# Mutating a minibinder against a MogA/MoaB family protein

The target was a bacterial molybdenum cofactor biosynthesis protein of the MogA/MoaB family.

Target sequence: MISISIITISDRCSRKEAEDQSGKYLIEALKKSGFNLGKYIIIPDEEEIIIKNLKEITDNKLSNVIITTGGTGISPRDVTPEATKKVIEKELYGISEYIRAESAKKNKKALLSRMVSGVRGECLIINFPGSLNAVKECFDLISDIIPHAIDMIAGKGH

Starting binder sequence: MILEVKKVDDYGEFIEVEFEDYIEVYLKSVGQFEVLEDGSIITKDGFLFKYEDGTFTFNPWEDN

Backbone model:
């Protein structure tokens, strides 16, 4: 059974100044898609805190997948891609390229997303943008490849 | 190891547990927590002990 952890990366949500609509949407989307929820945490846009939590989940095998939401743009506080690159051992360019290309067909602002995906140990890490609409679209675009990716990481696939 | 808890907010269907650097969210709909009579909370990751002054500590479940 595939478990997915959600990390919301948002200064405002971490200070309880905004509701985490994107994280809550992902919870329901995981349930509808037959995935189990692992950790659900909310952290600020701080690179060291992001790295620490990504490693905590991956190195302790707390879930098969981590989906992050937020911190993927080009503003000064957006550091999720940099943190993720410091954690992953194999970058999966295709996931991020597919999301950007498909999303850009509907909204060219997707070209400004610096999202990263990759593998650390046996865990797949996928960055999503922070907005609710973007999260809905990203999950719909890639959720069906997750079981196959986990099989490949485990060495079971062809 | 006991962790310091800055705050626990109980929204009924979920709780938010604020630690030093992060907020952990537990959901009732998937059985991740149960509130006890004394206000202490069992979670999937550990026990939130409620003191008489309303503060909490978090005792993770040990794997051993």
């Amino acid at each position: 059974m595939i478990s997915i952890s959600i990390i919301t990366i948002s200064d405002r949500c971490s200070r309880k100044e905004a509701e985490d609509q994107s994280g809550k949407y992902l919870i329901e989307a995981l349930k509808k898609s037959g995935f189990n929820l692992g950790k659900y945490i909310i952290i600020p846009d701080e690179e060291e805190i992001i790295i620490k939590n990504l490693k905590e989940i991956t190195d302790n095998k707390l879930s098969n997948v981590i989906i992050t939401t937020g911190g993927t743009g080009i503003s000064p506080r957006d550091v999720t891609p940099e943190a993720t690159k410091k954690v992953i051992e194999k970058e999966l360019y295709g996931i991020s390229e597919y999301i950007r290309a498909e999303s850009a067909k509907k909204n060219k602002k997707a070209l400004l997303s610096r999202m990263v995906s990759g593998v650390r140990g046996e865990c797949l890490i996928i960055n999503f943008p922070g907005s609710l609409n973007a999260v809905k679209e990203c999950f719909d675009l890639i959720s069906d490849i997750i079981p196959h990716a986990i099989d490949m990481i485990a060495g079971k696939g062809h | 190891m006991i962790l310091e808890v800055k705050k626990v907010d109980d929204y009924g269907e979920f709780i938010e547990v604020e630690f030093e650097d992060y907020i952990e969210v537990y959901l009732k709909s998937v059985g991740q927590f149960e509130v006890l009579e004394d206000g202490s909370i069992i979670t999937k990751d550990g026990f939130l002990f409620k003191y008489e002054d309303g503060t909490f500590t978090f005792n993770p479940w040990e794997d051993n």

All structures and binding outcomes here were computed by a model, not measured.

## Variant 1: position 18

Glutamine in place of the binder's Glu18 was predicted to leave binding about the same. The glutamate had only grazed target Lys16, and the glutamine grazed Ser14 and Lys16, so the lost charge probably had contributed little. The starting design remained the current lead.

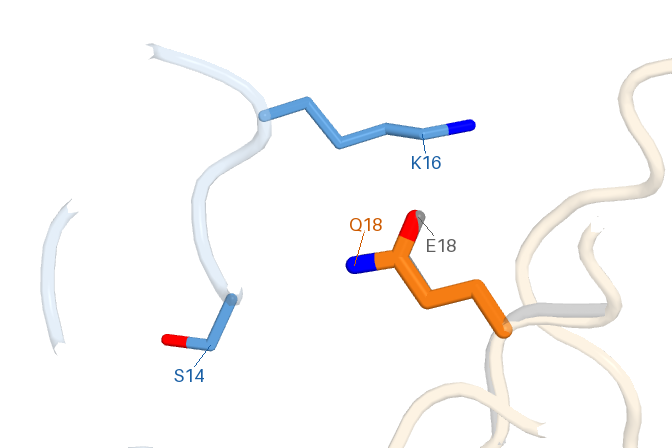
Glutamine in place of binder Glu18 near target Ser14 and Lys16, with the old side chain gray, the new one orange and target residues blue. Each close-up shows one of several predicted models, with close polar atoms joined by dashes; only those that persist from model to model count as bonds in the text.

## Variant 2: position 25

With isoleucine in place of the binder's Val25, modelled binding held roughly steady. Both residues, in the third strand, made a backbone hydrogen bond to target Tyr40 and packed against Tyr40 and Ile42. Elsewhere, binder Glu18 gained a salt bridge to target Lys16, while binder Phe14 lost contact with target Lys24. The extra carbon seemed tolerated but brought no clear benefit, and valine stayed.

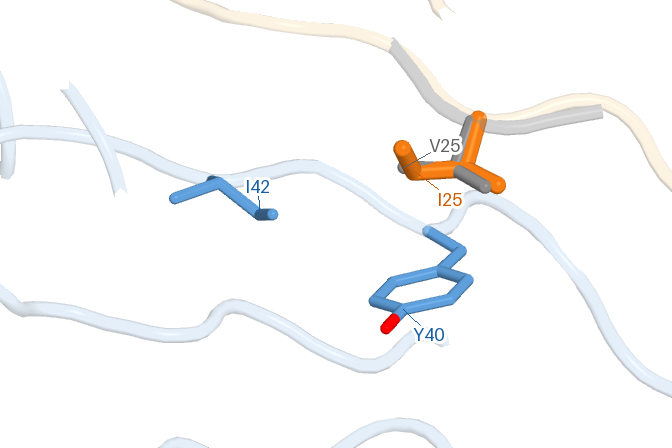
Isoleucine in place of binder Val25, with target Tyr40 and Ile42.

## Variant 3: position 16

When alanine was put in place of the binder's Glu16, predicted binding weakened greatly. From the second strand, the glutamate had lain against target Lys16 and formed a salt bridge with it. The variant could not be placed reliably on the target, perhaps because a methyl group was too short to reach that lysine. The mutation was dropped.

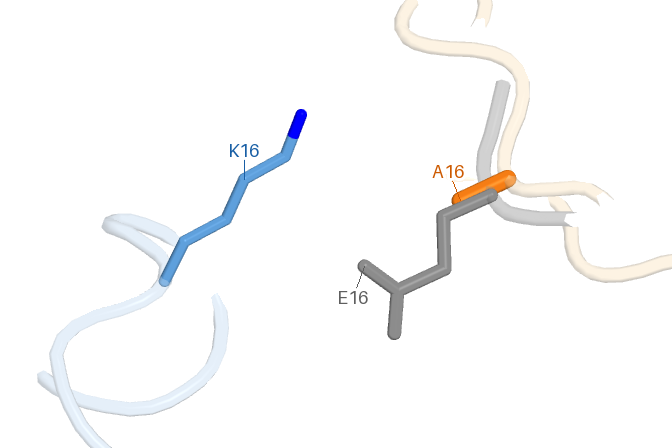
Alanine in place of binder Glu16, with target Lys16.

## Variant 4: position 16

Aspartate in place of the binder's Glu16 also appeared highly unfavorable to computed binding, and gave no dependable complex. It kept the negative charge but was one methylene shorter, which suggested that charge could not make up for lost reach toward target Lys16. Glutamate was retained.

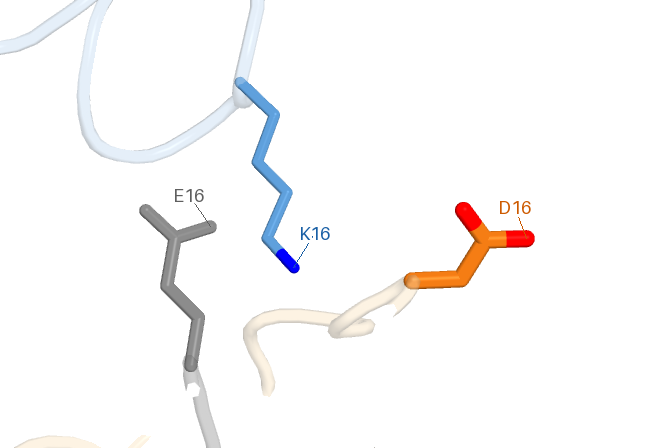
Aspartate in place of binder Glu16, overlaid on the earlier pose, with target Lys16.

## Variant 5: position 23

With glutamate in place of the binder's Ile23, predicted binding was far worse. This third-strand isoleucine had packed against target Ser14 and Lys16 while its backbone hydrogen-bonded to Ile42. The variant's position was uncertain, but a flexible, charged side chain was plausibly a poor substitute for a compact, nonpolar one. It was discarded.

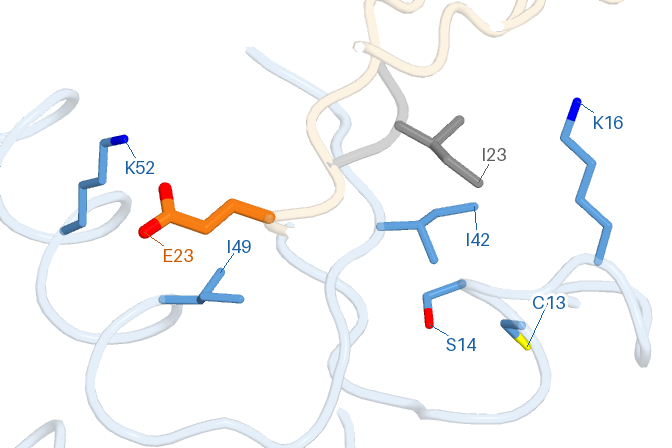
Glutamate in place of binder Ile23, overlaid on the earlier pose, with nearby target residues including Ser14, Lys16 and Ile42.

## Variant 6: position 24

Lysine in place of the binder's Glu24 was expected to weaken binding severely. The glutamate, also in the third strand, had formed a salt bridge with target Lys39 and rested against Ile41. No trustworthy arrangement emerged for the variant, probably because reversing the charge turned attraction into repulsion. The current lead was unchanged.

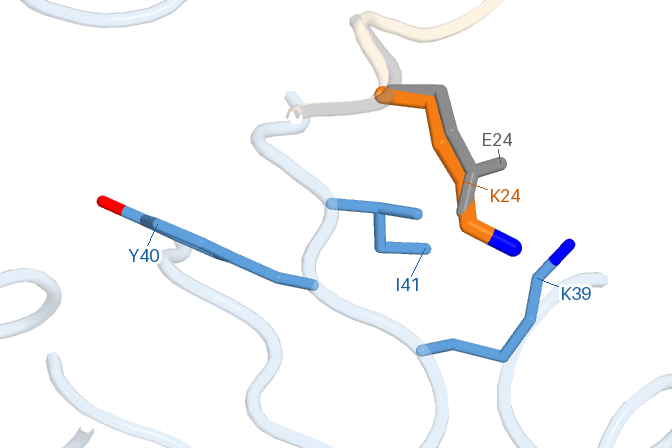
Lysine in place of binder Glu24, overlaid on the earlier pose, with target Lys39, Tyr40 and Ile41.

## Variant 7: position 25

With tryptophan in place of the binder's Val25, modelled binding deteriorated sharply, and the model found no convincing fit. Valine and isoleucine had both sat against target Tyr40 and Ile42. The much larger indole ring may have pushed the paired strands apart, so disturbing the backbone hydrogen bond to Tyr40. Valine was kept.

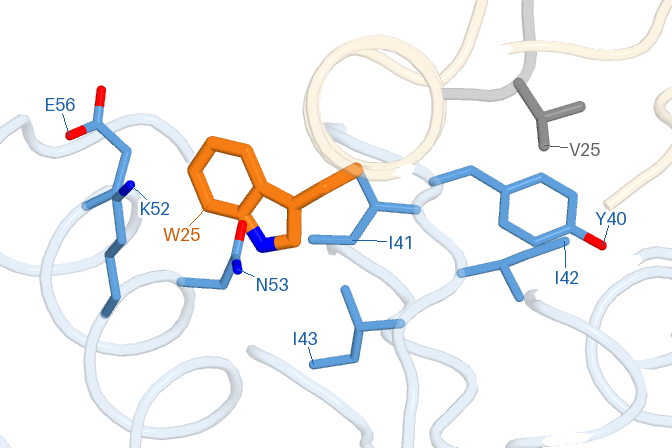
Tryptophan in place of binder Val25, overlaid on the earlier pose, with nearby target residues including Tyr40 and Ile42.

## Variant 8: position 23

When leucine was put in place of the binder's Ile23, predicted binding fell steeply, leaving no reliable picture of the contacts. Leucine matches isoleucine in size and is similarly hydrophobic, so shape was the likely issue. Isoleucine branches at the beta carbon, which favors strand geometry and may have suited the surface at target Ser14 and Lys16. Leucine was not adopted.

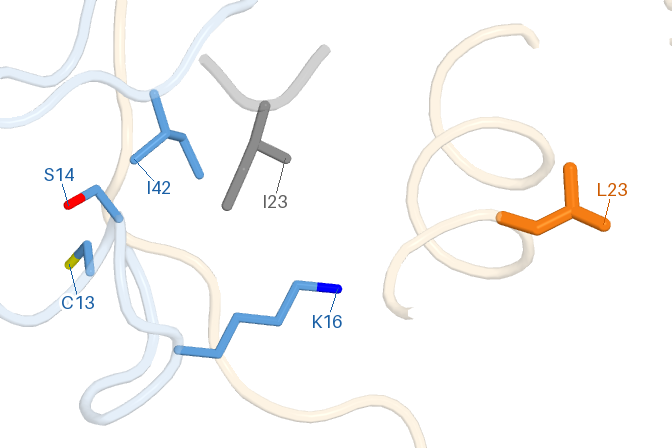
Leucine in place of binder Ile23, overlaid on the earlier pose, with target Cys13, Ser14, Lys16 and Ile42.

## Variant 9: position 30

Phenylalanine in place of the binder's Val30 appeared favorable to computed binding. The valine, in a loop, had made no consistent contact with the target. The ring reached target Lys31, Asn36 and Leu37, and binder Ser29 gained a hydrogen bond to that lysine. The larger side chain apparently covered surface that had gone unused, and this variant became the current lead.

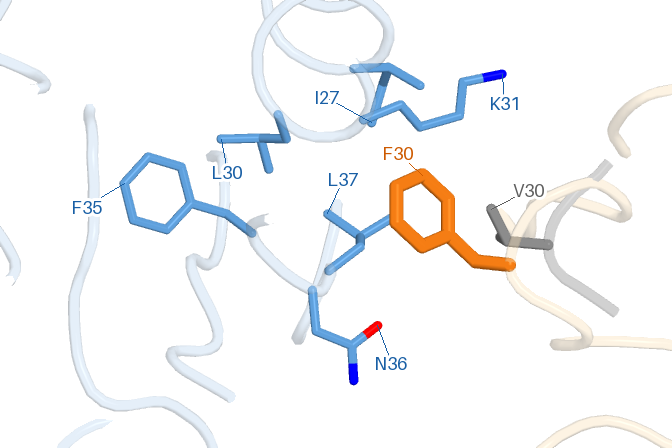
Phenylalanine in place of binder Val30, with nearby target residues including Lys31, Asn36 and Leu37.

## Variant 10: position 32

With histidine in place of the binder's Gln32, predicted binding was essentially unaffected. The loop glutamine had hydrogen-bonded to the backbone of target Gly38, whereas histidine leaned on Leu37. One contact seemed to compensate for the other, and glutamine stayed.

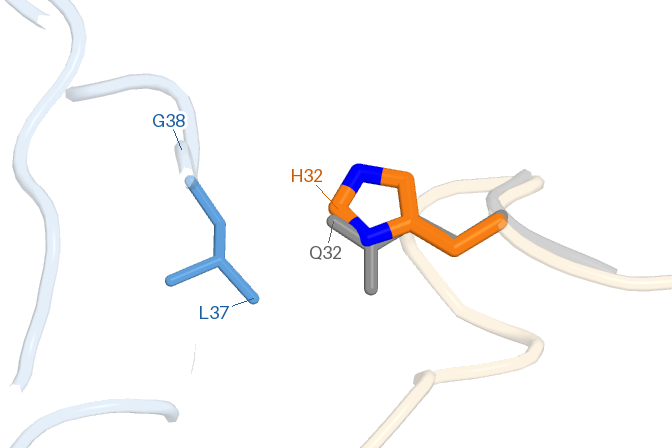
Histidine in place of binder Gln32, with target Leu37 and Gly38.

## Variant 11: position 23

Proline in place of the binder's Ile23 was predicted to weaken binding greatly, with no well-defined complex. Proline lacks an amide hydrogen and fits poorly in strands, so it may have disrupted the backbone pairing with target Ile42. Like glutamate and leucine, it also lacked isoleucine's beta-branched shape. It was set aside.

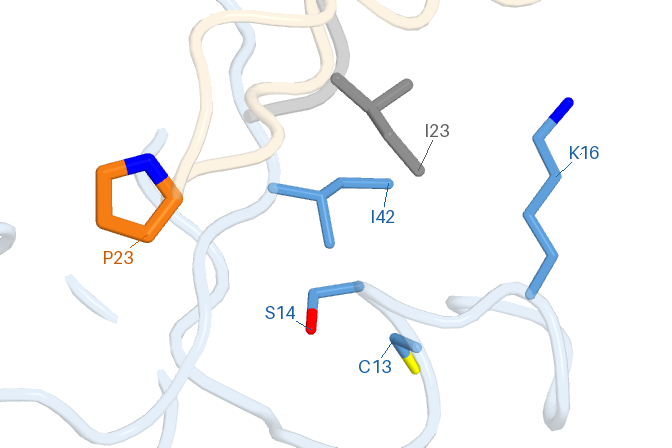
Proline in place of binder Ile23, overlaid on the earlier pose, with target Cys13, Ser14, Lys16 and Ile42.

## Variant 12: position 21

With methionine in place of the binder's Asp21, modelled binding dropped far below that of the current lead, and the binder's placement became uncertain. The loop aspartate had packed against target Ile49, a neighbor that methionine might have suited, so the contacts did not explain the loss. Aspartate was retained.

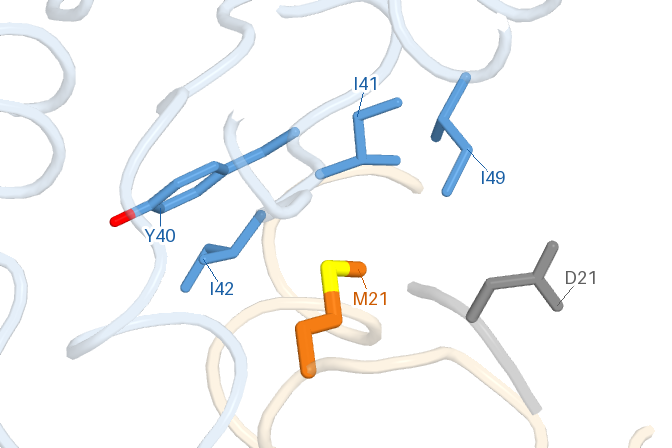
Methionine in place of binder Asp21, overlaid on the earlier pose, with target Tyr40, Ile41, Ile42 and Ile49.

## Variant 13: position 25

When tryptophan was put in place of the binder's Val25, this time alongside Phe30, predicted binding again weakened severely. No credible complex formed in the model. The added loop contacts evidently could not offset a ring that was probably too bulky beside target Tyr40 and Ile42, and valine remained.

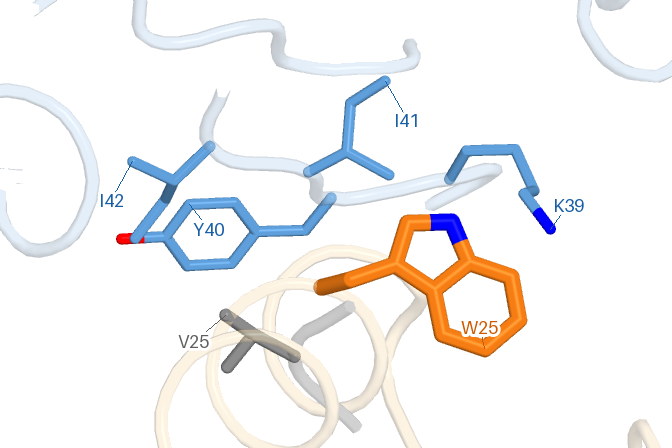
Tryptophan in place of binder Val25, overlaid on the earlier pose, with target Lys39, Tyr40, Ile41 and Ile42.

## Variant 14: position 27

Tryptophan in place of the binder's Leu27 appeared to benefit computed binding. This third-strand leucine had packed against target Ile27, Leu37 and Tyr40. Tryptophan kept Ile27 and Tyr40 and exchanged Leu37 for Lys24, suggesting room for a broad ring against the target's helix.

Elsewhere, binder Glu13 gained a salt bridge to target Lys31, and binder Gln32 both packed against target Leu37 and hydrogen-bonded to its backbone. Binder Tyr22 lost its packing on target Ile41. The variant, carrying Trp27 and Phe30, became the current lead.

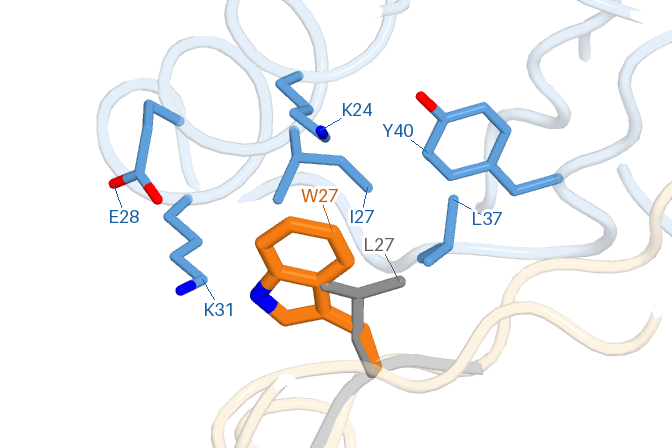
Tryptophan in place of binder Leu27, with nearby target residues including Lys24, Ile27, Leu37 and Tyr40.

## Variant 15: position 30

With tryptophan in place of the binder's Phe30, predicted binding was worse. Tryptophan kept the phenylalanine's contacts with target Ile27, Lys31, Asn36 and Leu37, and added Leu30. However, binder Glu13 lost its salt bridge to target Lys31, and binder Gln32 lost its packing and hydrogen bond with target Leu37. The larger ring seemed to gain surface at its neighbors' expense, so phenylalanine stayed.

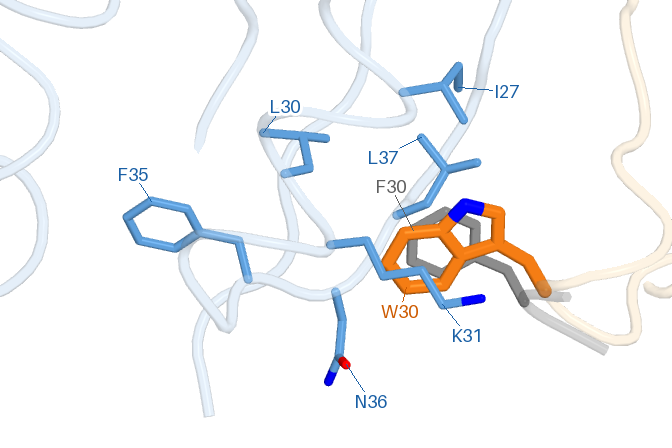
Tryptophan in place of binder Phe30, with nearby target residues including Ile27, Leu30, Lys31, Asn36 and Leu37.

## Variant 16: position 22

Arginine in place of the binder's Tyr22 was expected to strengthen binding. The loop tyrosine had only brushed target Ile42 and Ile43, and arginine brushed these and Asn53. The benefit was probably indirect, since binder Asp21 gained a salt bridge to target Lys52 and binder Glu24 regained packing against target Ile41. With Arg22 joining Trp27 and Phe30, this variant became the current lead.

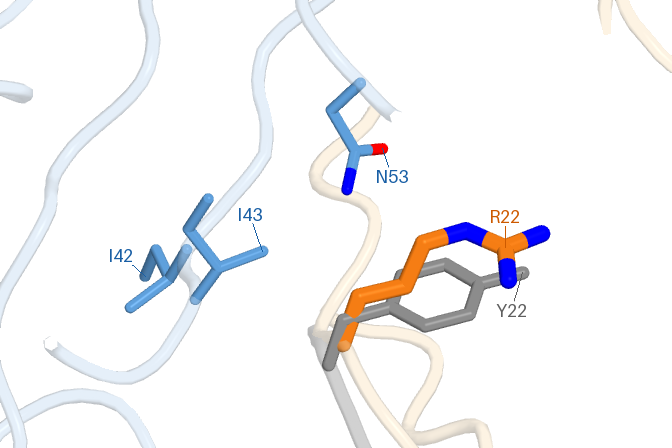
Arginine in place of binder Tyr22, with target Ile42, Ile43 and Asn53.

## Variant 17: position 16

With methionine in place of the binder's Glu16, modelled binding held about level. Packing against target Lys16 replaced the salt bridge, and binder Lys7 came close to that like-charged residue. Given the losses with alanine and aspartate, length appeared to matter more here than charge, although those mutations had been made in the starting design. Glutamate was kept.

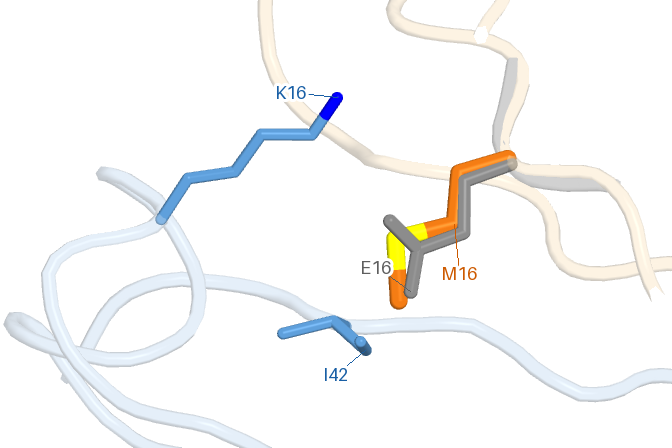
Methionine in place of binder Glu16, with target Lys16 and Ile42.

## The final design

The best design overall was variant 16, with arginine in place of Tyr22, tryptophan in place of Leu27 and phenylalanine in place of Val30. Its predicted binding was far better than that of the starting binder, and its interface was modelled with confidence.

Final binder sequence: MILEVKKVDDYGEFIEVEFEDRIEVYWKSFGQFEVLEDGSIITKDGFLFKYEDGTFTFNPWEDN

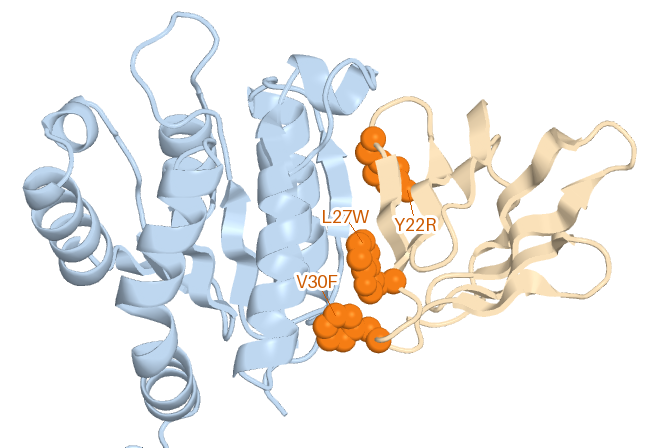
The final complex, with the target pale blue, the binder pale orange and the side chains that differ from the start as orange spheres.

## What the target wanted from a binder

The predictions favored a binder strand paired with the target's through backbone hydrogen bonds, from binder Ile23 to target Ile42 and from binder Val25 to target Tyr40. Both positions suited beta-branched, nonpolar side chains: isoleucine at 23, and valine or isoleucine at 25.

Beside this pairing, the model preferred aromatic rings. Binder Trp27 lay against target Ile27 and Tyr40, and binder Phe30 against target Ile27, Lys31, Asn36 and Leu37. At the edge, arginine was favored over tyrosine at binder position 22.

The target's lysines were met by acidic binder residues: Lys16 by Asp9 and Glu16, Lys31 by Glu13, Lys39 by Glu24 and Asp45, and Lys52 by Asp21. Binder position 16 seemed chiefly to need a long side chain, either glutamate or methionine.

On the binder, the predictions argued against short side chains at 16, methionine at 21, glutamate, leucine or proline at 23, a positive charge at 24, and the bulk of tryptophan at 25 or 30.